Case study: a three-helix minibinder on the NADP-binding domain of 6-phosphogluconate dehydrogenase

The target is the NADP-binding domain of a eukaryotic 6-phosphogluconate dehydrogenase, an enzyme of the pentose phosphate pathway.

Target sequence: MAPTRIGLAGLAVMGQNLALNVAEKDFPISVYNWTTSKVDETIERAKLERNLPVYGFHDPASFVNSVQKPRVIIMLVKAGSPVDQTIATLSAYMEKGDCIMDGGNE

The binder is a 91-residue helical minibinder.

Starting design: DKSYEMTREDFIRLNRLFFRLFGLEDMVDFENMWERLRKRGLVRLTKEQFDALVNLHRSAFGSASKYMSEEEKEEIKKEMKEVFEEIKKNQ

Predicted complex (target, then binder):
Amino acid sequence: MAPTRIGLAGLAVMGQNLALNVAEKDFPISVYNWTTSKVDETIERAKLERNLPVYGFHDPASFVNSVQKPRVIIMLVKAGSPVDQTIATLSAYMEKGDCIMDGGNE
Amino acid sequence: DKSYEMTREDFIRLNRLFFRLFGLEDMVDFENMWERLRKRGLVRLTKEQFDALVNLHRSAFGSASKYMSEEEKEEIKKEMKEVFEEIKKNQ
Repeated sequence: MAPTRIGLAGLAVMGQNLALNVAEKDFPISVYNWTTSKVDETIERAKLERNLPVYGFHDPASFVNSVQKPRVIIMLVKAGSPVDQTIATLSAYMEKGDCIMDGGNE
Repeated sequence: DKSYEMTREDFIRLNRLFFRLFGLEDMVDFENMWERLRKRGLVRLTKEQFDALVNLHRSAFGSASKYMSEEEKEEIKKEMKEVFEEIKKNQ
């Protein structure tokens, strides 16, 4: 059974803060970033702050599969090519009824 | 079949509510979020996508409500109902 209801792709400052604030309310969240060290940073912050329920993933398939269907995945990535690349990568593992929300972080 | 169009006002209300649940309402430029969504043409939701958003907000509220007063809970429940009912009118 998938452990989370929401996924977050993009772990710059706003992305990490959103993930931790969501987890702080006892709402488990899956996180993914192209640069996997940002995933590790987020997980470490979650551990230091009372082991918040943040589930980090280094590959897009595991990330998408961790989110309960019908999935909602929020993107907080730089506009332009990174947004298009993220949509293309994640869409390969998504299905009808899943949605990606462009949160629009520069 | 059924699909729902997000107006600017509905989009902003919905996302402001979501970020409010997690204490980030004041950190987000919702007008800018709307403009990027509109430019990408992502203003229509299938019924399945709409239901996914409803369920997400309901689940998020369930978790966040543990930390709210009864007055705040009622206020947010009312606003959630109003927003999703308003979006339904645009099918």

The starting design lays three helices across the target. Helix 1 and the loop after it bring F18, F19, F22, L24 and M27 to a largely greasy patch that includes target residues I6, M14, L18 and V22. Helix 2 supplies charge: R36 pairs with target E106 and R40 with target D84. Helix 3 is the longest contact surface. Its E48 and Q49 meet target G97, A52 and L53 meet P70 and V72, L56 sits among R5, I6, F27 and V72, and S59, A60 and S63 line up along F27. Near the far end of the interface, Y67 packs on K25 and hydrogen-bonds to D26.

Structures and outcomes alike are computed: each change in binding reflects how a structure prediction model judges that mutant's interface, and nothing here has been measured. Each mutant is compared with the current lead, the best design up to that point.

1. Computationally, the binder carrying L42P binds far less favorably than the current lead, which stays the starting design. L42 lies in the loop between helices 2 and 3 and has no steady contact with the target. With proline there, the model no longer places the binder with confidence. No lost contact explains this; proline's rigidity may disturb how the two helices are held together.

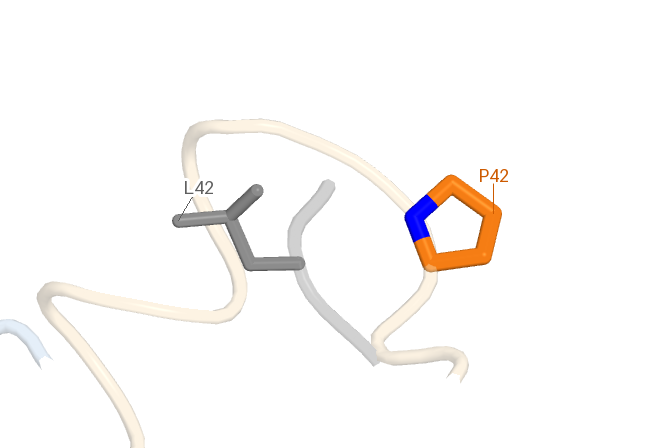
The L42P mutation laid onto the earlier design's pose, with the old side chain in gray and the new one in orange; no target residue (blue) is close enough to be drawn. The close-ups each come from a single predicted structure, whose polar contacts are dashed; the text follows the consensus of the predictions, so the two can differ.

2. The Y67F mutant is predicted to associate with the target far less readily than the current lead, so Y67 is kept. In helix 3, Y67 packs on target K25 and hydrogen-bonds to target D26. Phenylalanine keeps the aromatic ring but lacks the hydroxyl, and no reliable placement is predicted. The likely reason is the lost polar partner for D26.

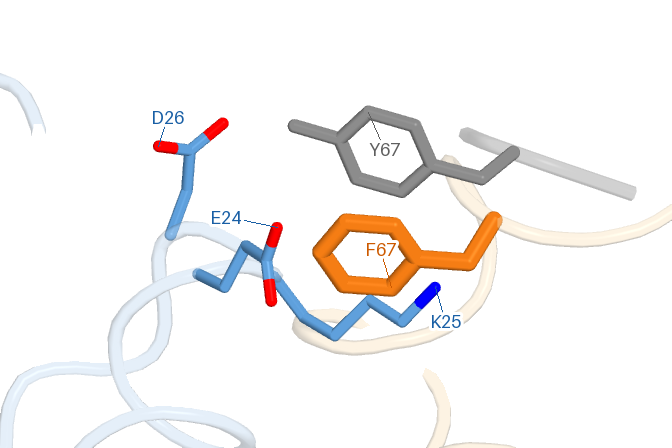
The Y67F mutation laid onto the earlier design's pose, near target residues E24, K25 and D26.

3. The E48I mutant is set against the current lead, and its predicted binding is far superior; it becomes the current lead. E48, early in helix 3, packs only on target G97. I48 keeps that contact and adds target P70. Elsewhere, M33 now reaches D102 and A64 reaches K25. A greasy side chain probably suits the proline better than a charged one does.

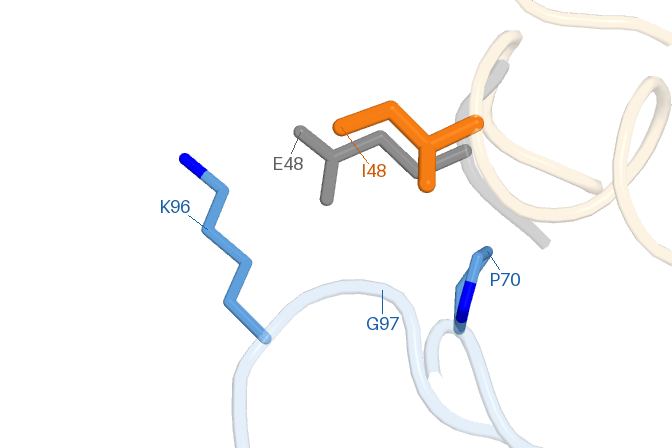
The E48I mutation beside target residues P70, K96 and G97.

4. Computationally, the binder carrying R36A binds far less favorably than the current lead, and the arginine stays. In this lead, R36 of helix 2 forms a salt bridge with target D102, hydrogen-bonds to the backbone of V77, and packs on A79, D102 and G104. Alanine can supply neither the charge nor the reach, and the predicted interface loses its definition. Losing the positive charge opposite D102 is a plausible cause.

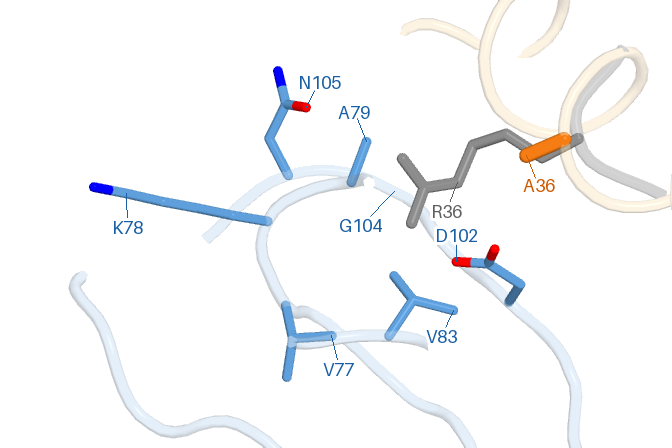
The R36A mutation laid onto the earlier design's pose, near target residues V77, A79, D102 and G104.

5. The S59F mutant is predicted to associate far less readily than the current lead, which is unchanged. S59, midway along helix 3, hydrogen-bonds to target R5 and packs on F27. F59 packs on both residues but gives up the hydrogen bond. L37 gains D102 and R40 gains V83, while L56 loses R5. The bulky ring may crowd this part of the helix, at the expense of its neighbor.

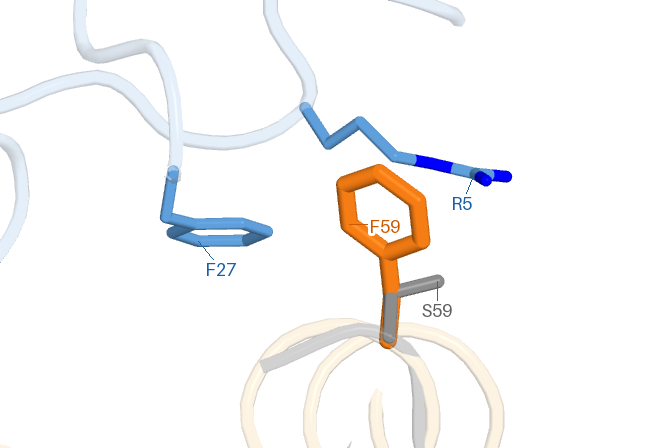
The S59F mutation beside target residues R5 and F27.

6. The A52I mutant is set against the current lead, and its predicted binding is far inferior; A52 remains. This helix 3 alanine packs on target P70, and so does the isoleucine. The losses are elsewhere: F18 no longer reaches I6, L53 leaves V72, and L56 leaves R5. The extra bulk may hold the neighboring side chains away from the target.

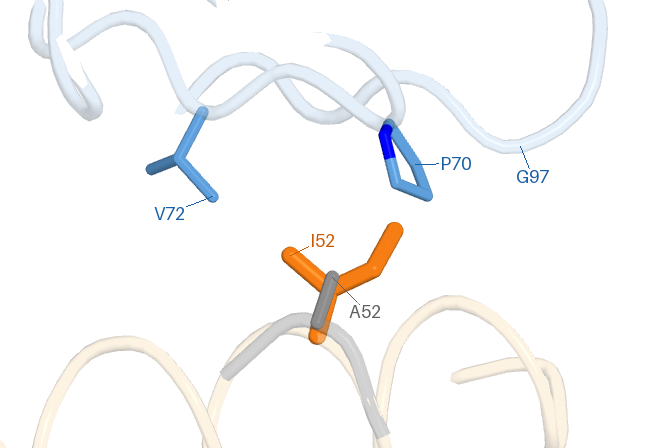
The A52I mutation beside target residues P70, V72 and G97.

7. Computationally, the binder carrying A64R binds far less favorably than the current lead, which carries on without it. A64, late in helix 3, packs on target K25. R64 finds many partners, with salt bridges to target E24 and E49, a hydrogen bond to N21, and packing on N17, L20 and N21, but it also lies near the like-charged R45. The binder is placed differently as well, so these contacts come with a changed interface. A long charged side chain may simply be too large for the original arrangement.

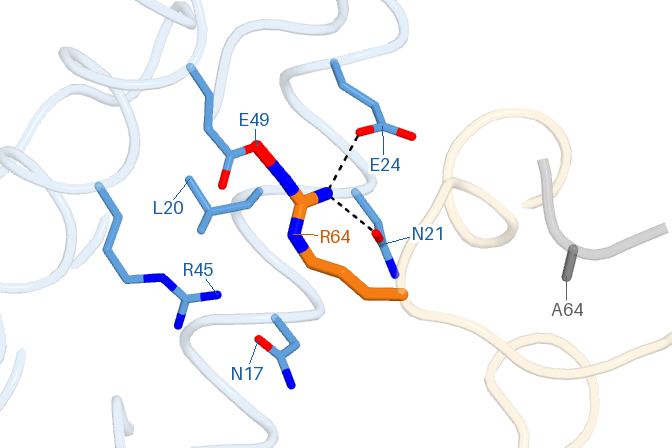
The A64R mutation with the old binder laid onto the new pose, near target residues N17, N21, E24, R45 and E49.

8. The L56Q mutant is predicted to associate far less readily than the current lead, so the leucine is retained. L56 of helix 3 packs on target R5, I6, F27 and V72, a mostly greasy setting. With glutamine, no dependable binding arrangement is predicted. The likely problem is a polar group set against hydrophobic neighbors.

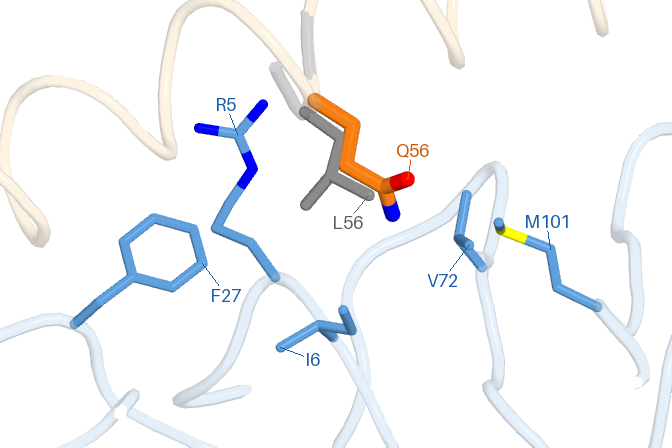
The L56Q mutation laid onto the earlier design's pose, near target residues R5, I6, F27 and V72.

9. The A60G mutant is set against the current lead, and its predicted binding is far inferior; A60 stays. This helix 3 alanine packs on target F27. Glycine has no side chain to offer that ring, and the model cannot settle on an interface. The missing methyl group may matter here, though one small contact seems a modest cause for so large an effect.

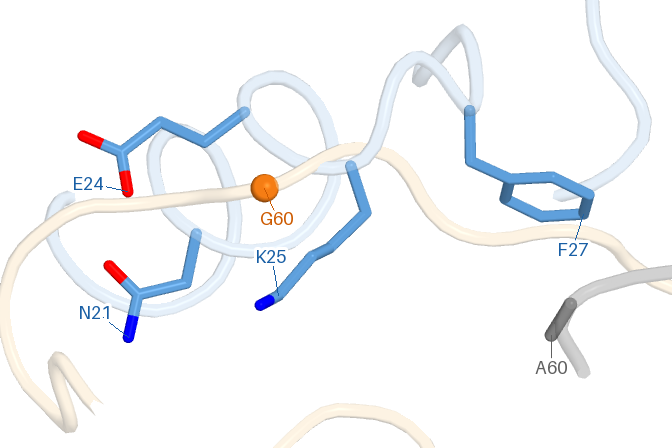
The A60G mutation laid onto the earlier design's pose, near target residues N21, K25 and F27.

10. Computationally, the binder carrying L56V binds more favorably than the current lead, and it takes over as lead. V56 still packs on target R5, I6 and V72 but no longer touches F27. Other contacts go too: F18 with I6, M33 with D102, and the hydrogen bond from S59 to R5. The contacts therefore don't explain the gain, though the slightly smaller greasy side chain may fit more easily.

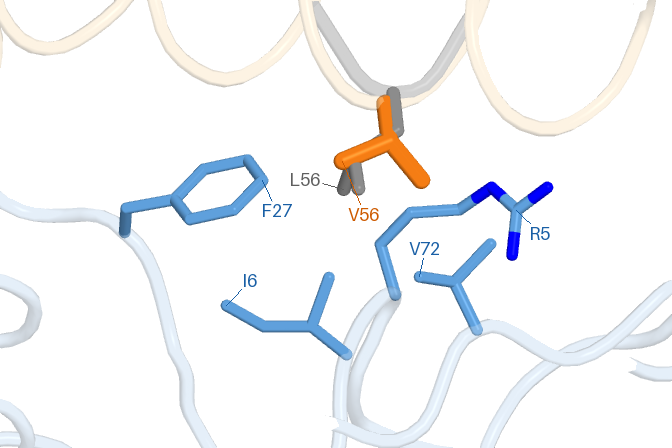
The L56V mutation beside target residues R5, I6, F27 and V72.

11. The S59E mutant is predicted to associate about as readily as the current lead, so it is not carried forward. In this lead S59 packs only on target F27. E59 keeps that contact and adds packing on R5. An acidic side chain is compatible with the positive charge of R5, but the extra contact brings no clear predicted benefit.

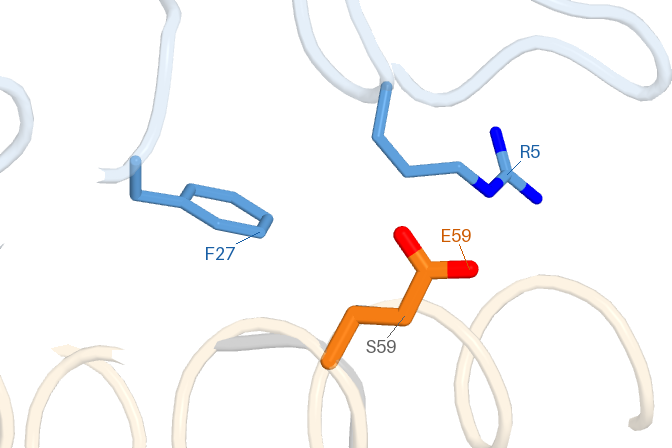
The S59E mutation beside target residues R5 and F27.

12. The A60M mutant is set against the current lead, and its predicted binding is inferior; the alanine is kept. M60 still packs on target F27, and there are gains elsewhere: F18 and F22 both reach L18, and L53 reaches C99. More contacts do not mean better predicted binding here. The longer side chain may be too bulky for the space alanine fills.

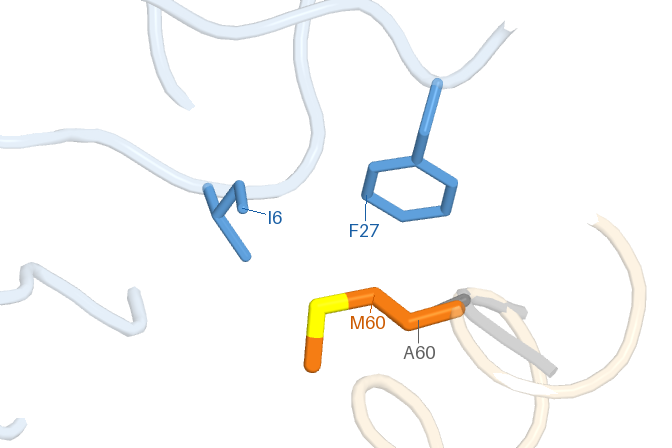
The A60M mutation beside target residues I6 and F27.

13. Computationally, the binder carrying V56Y binds far less favorably than the current lead, which keeps V56. The valine packs on target R5, I6 and V72. With tyrosine in its place, the binder has no trustworthy predicted position. The large ring, with its polar hydroxyl, is probably too big for a site that accepts leucine and valine.

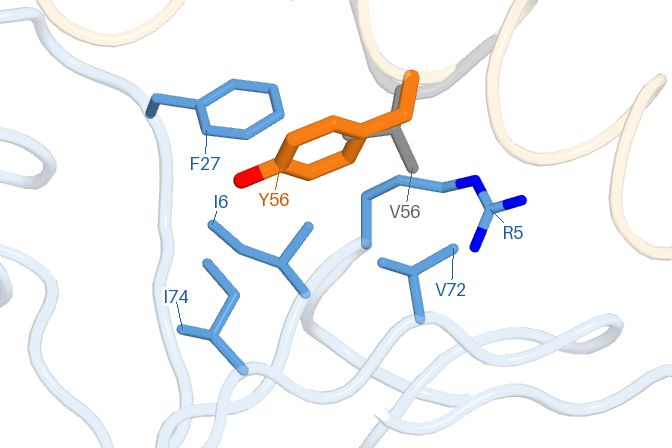
The V56Y mutation laid onto the earlier design's pose, near target residues R5, I6, F27, V72 and I74.

14. The Q49H mutant is predicted to associate far less readily than the current lead, and Q49 is retained. Near the start of helix 3, Q49 packs on target G97 and C99, and its side chain hydrogen-bonds to the backbone of D98. H49 reproduces all of these contacts, and L53 even gains M101. Nothing in the contacts accounts for the large predicted loss.

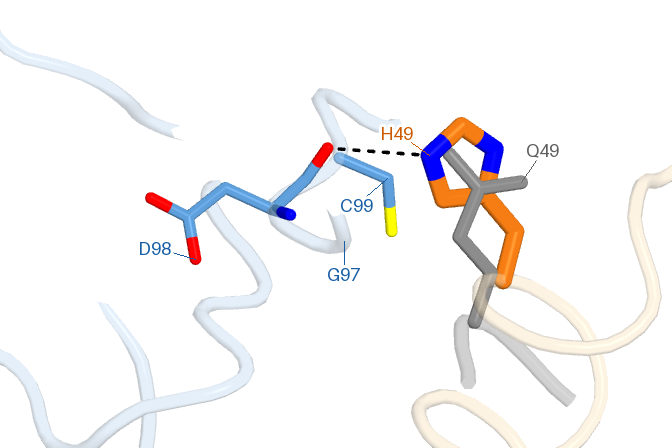
The Q49H mutation beside target residues G97, D98 and C99.

15. The A64D mutant is set against the current lead, and its predicted binding is far inferior; A64 stays. The alanine packs on target K25, whereas D64 has no steady contact with the target, despite a charge opposite to that of K25. M33 gains D102, but F19 loses L18, and F22 loses both its packing on N21 and its backbone hydrogen bond to that residue. The damage thus extends to helix 1, for reasons the contacts leave open.

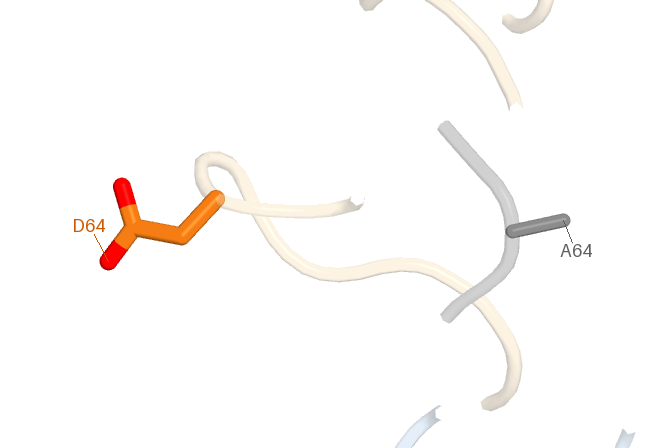
The A64D mutation with the old binder laid onto the new pose; no target residue is close enough to be drawn.

16. Computationally, the binder carrying L24A binds more favorably than the current lead and replaces it. L24, in the loop after helix 1, packs on target L18; A24 only grazes L18 and N21. Around it, the backbone of G23 gains a hydrogen bond to N21, F22 gains F27 but gives up N21, and M27 gains N17. The smaller side chain may let its neighbors settle closer to the target.

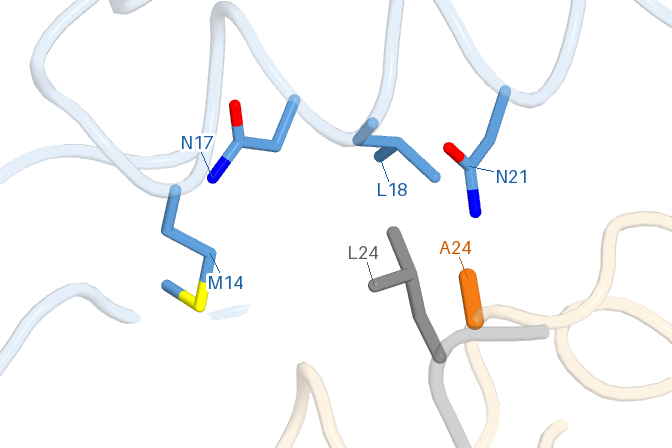
The L24A mutation beside target residues M14, N17, L18 and N21.

The best design overall is this last lead, which combines E48I, L56V and L24A. It is predicted to bind far better than the starting design, through an interface modelled with confidence.

Final design: DKSYEMTREDFIRLNRLFFRLFGAEDMVDFENMWERLRKRGLVRLTKIQFDALVNVHRSAFGSASKYMSEEEKEEIKKEMKEVFEEIKKNQ

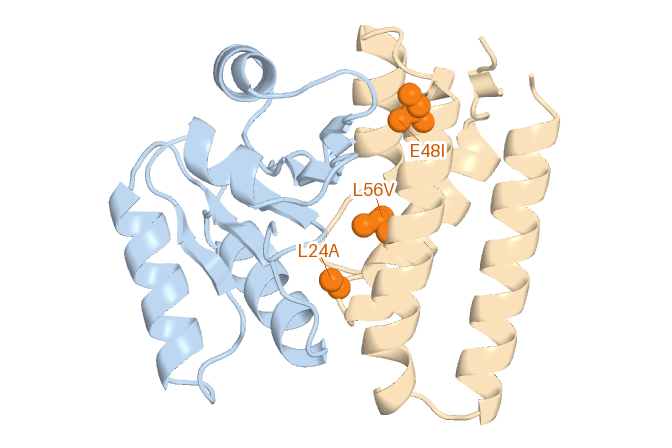
The whole final complex, with the target in pale blue, the binder in pale orange, and the side chains that differ from the start shown as orange spheres.

What does this target want from a binder? The predictions favor a long helix whose contact face is mostly small and greasy, with a few polar anchors. Beside target P70 and G97, position 48 does better with isoleucine than with glutamate. Position 56, facing R5, I6 and V72, favors a compact greasy side chain: valine over leucine, with glutamine and tyrosine both poor. Positions 52, 60 and 64 favor alanine. Isoleucine at 52, glycine or methionine at 60, and arginine or aspartate at 64 are all predicted to weaken binding. Position 59 tolerates serine or glutamate near R5 and F27, but not phenylalanine.

The anchors deserve protection. The predictions favor keeping R36 for the acidic D102, Y67 with its hydroxyl for D26, and Q49 beside G97, D98 and C99, although the contacts do not show why histidine fails there. In the loops, a small residue at 24 is favored near L18 and N21, and proline at 42 is best avoided even though that position does not touch the target. F22, M27, R40 and L53 also make contacts in the final design, but no mutation tests them, so their importance remains an inference.

The broader lesson is that added contacts are a poor guide on their own: A64R and A60M gain several and are predicted to bind worse, while L56V loses several and is predicted to bind better.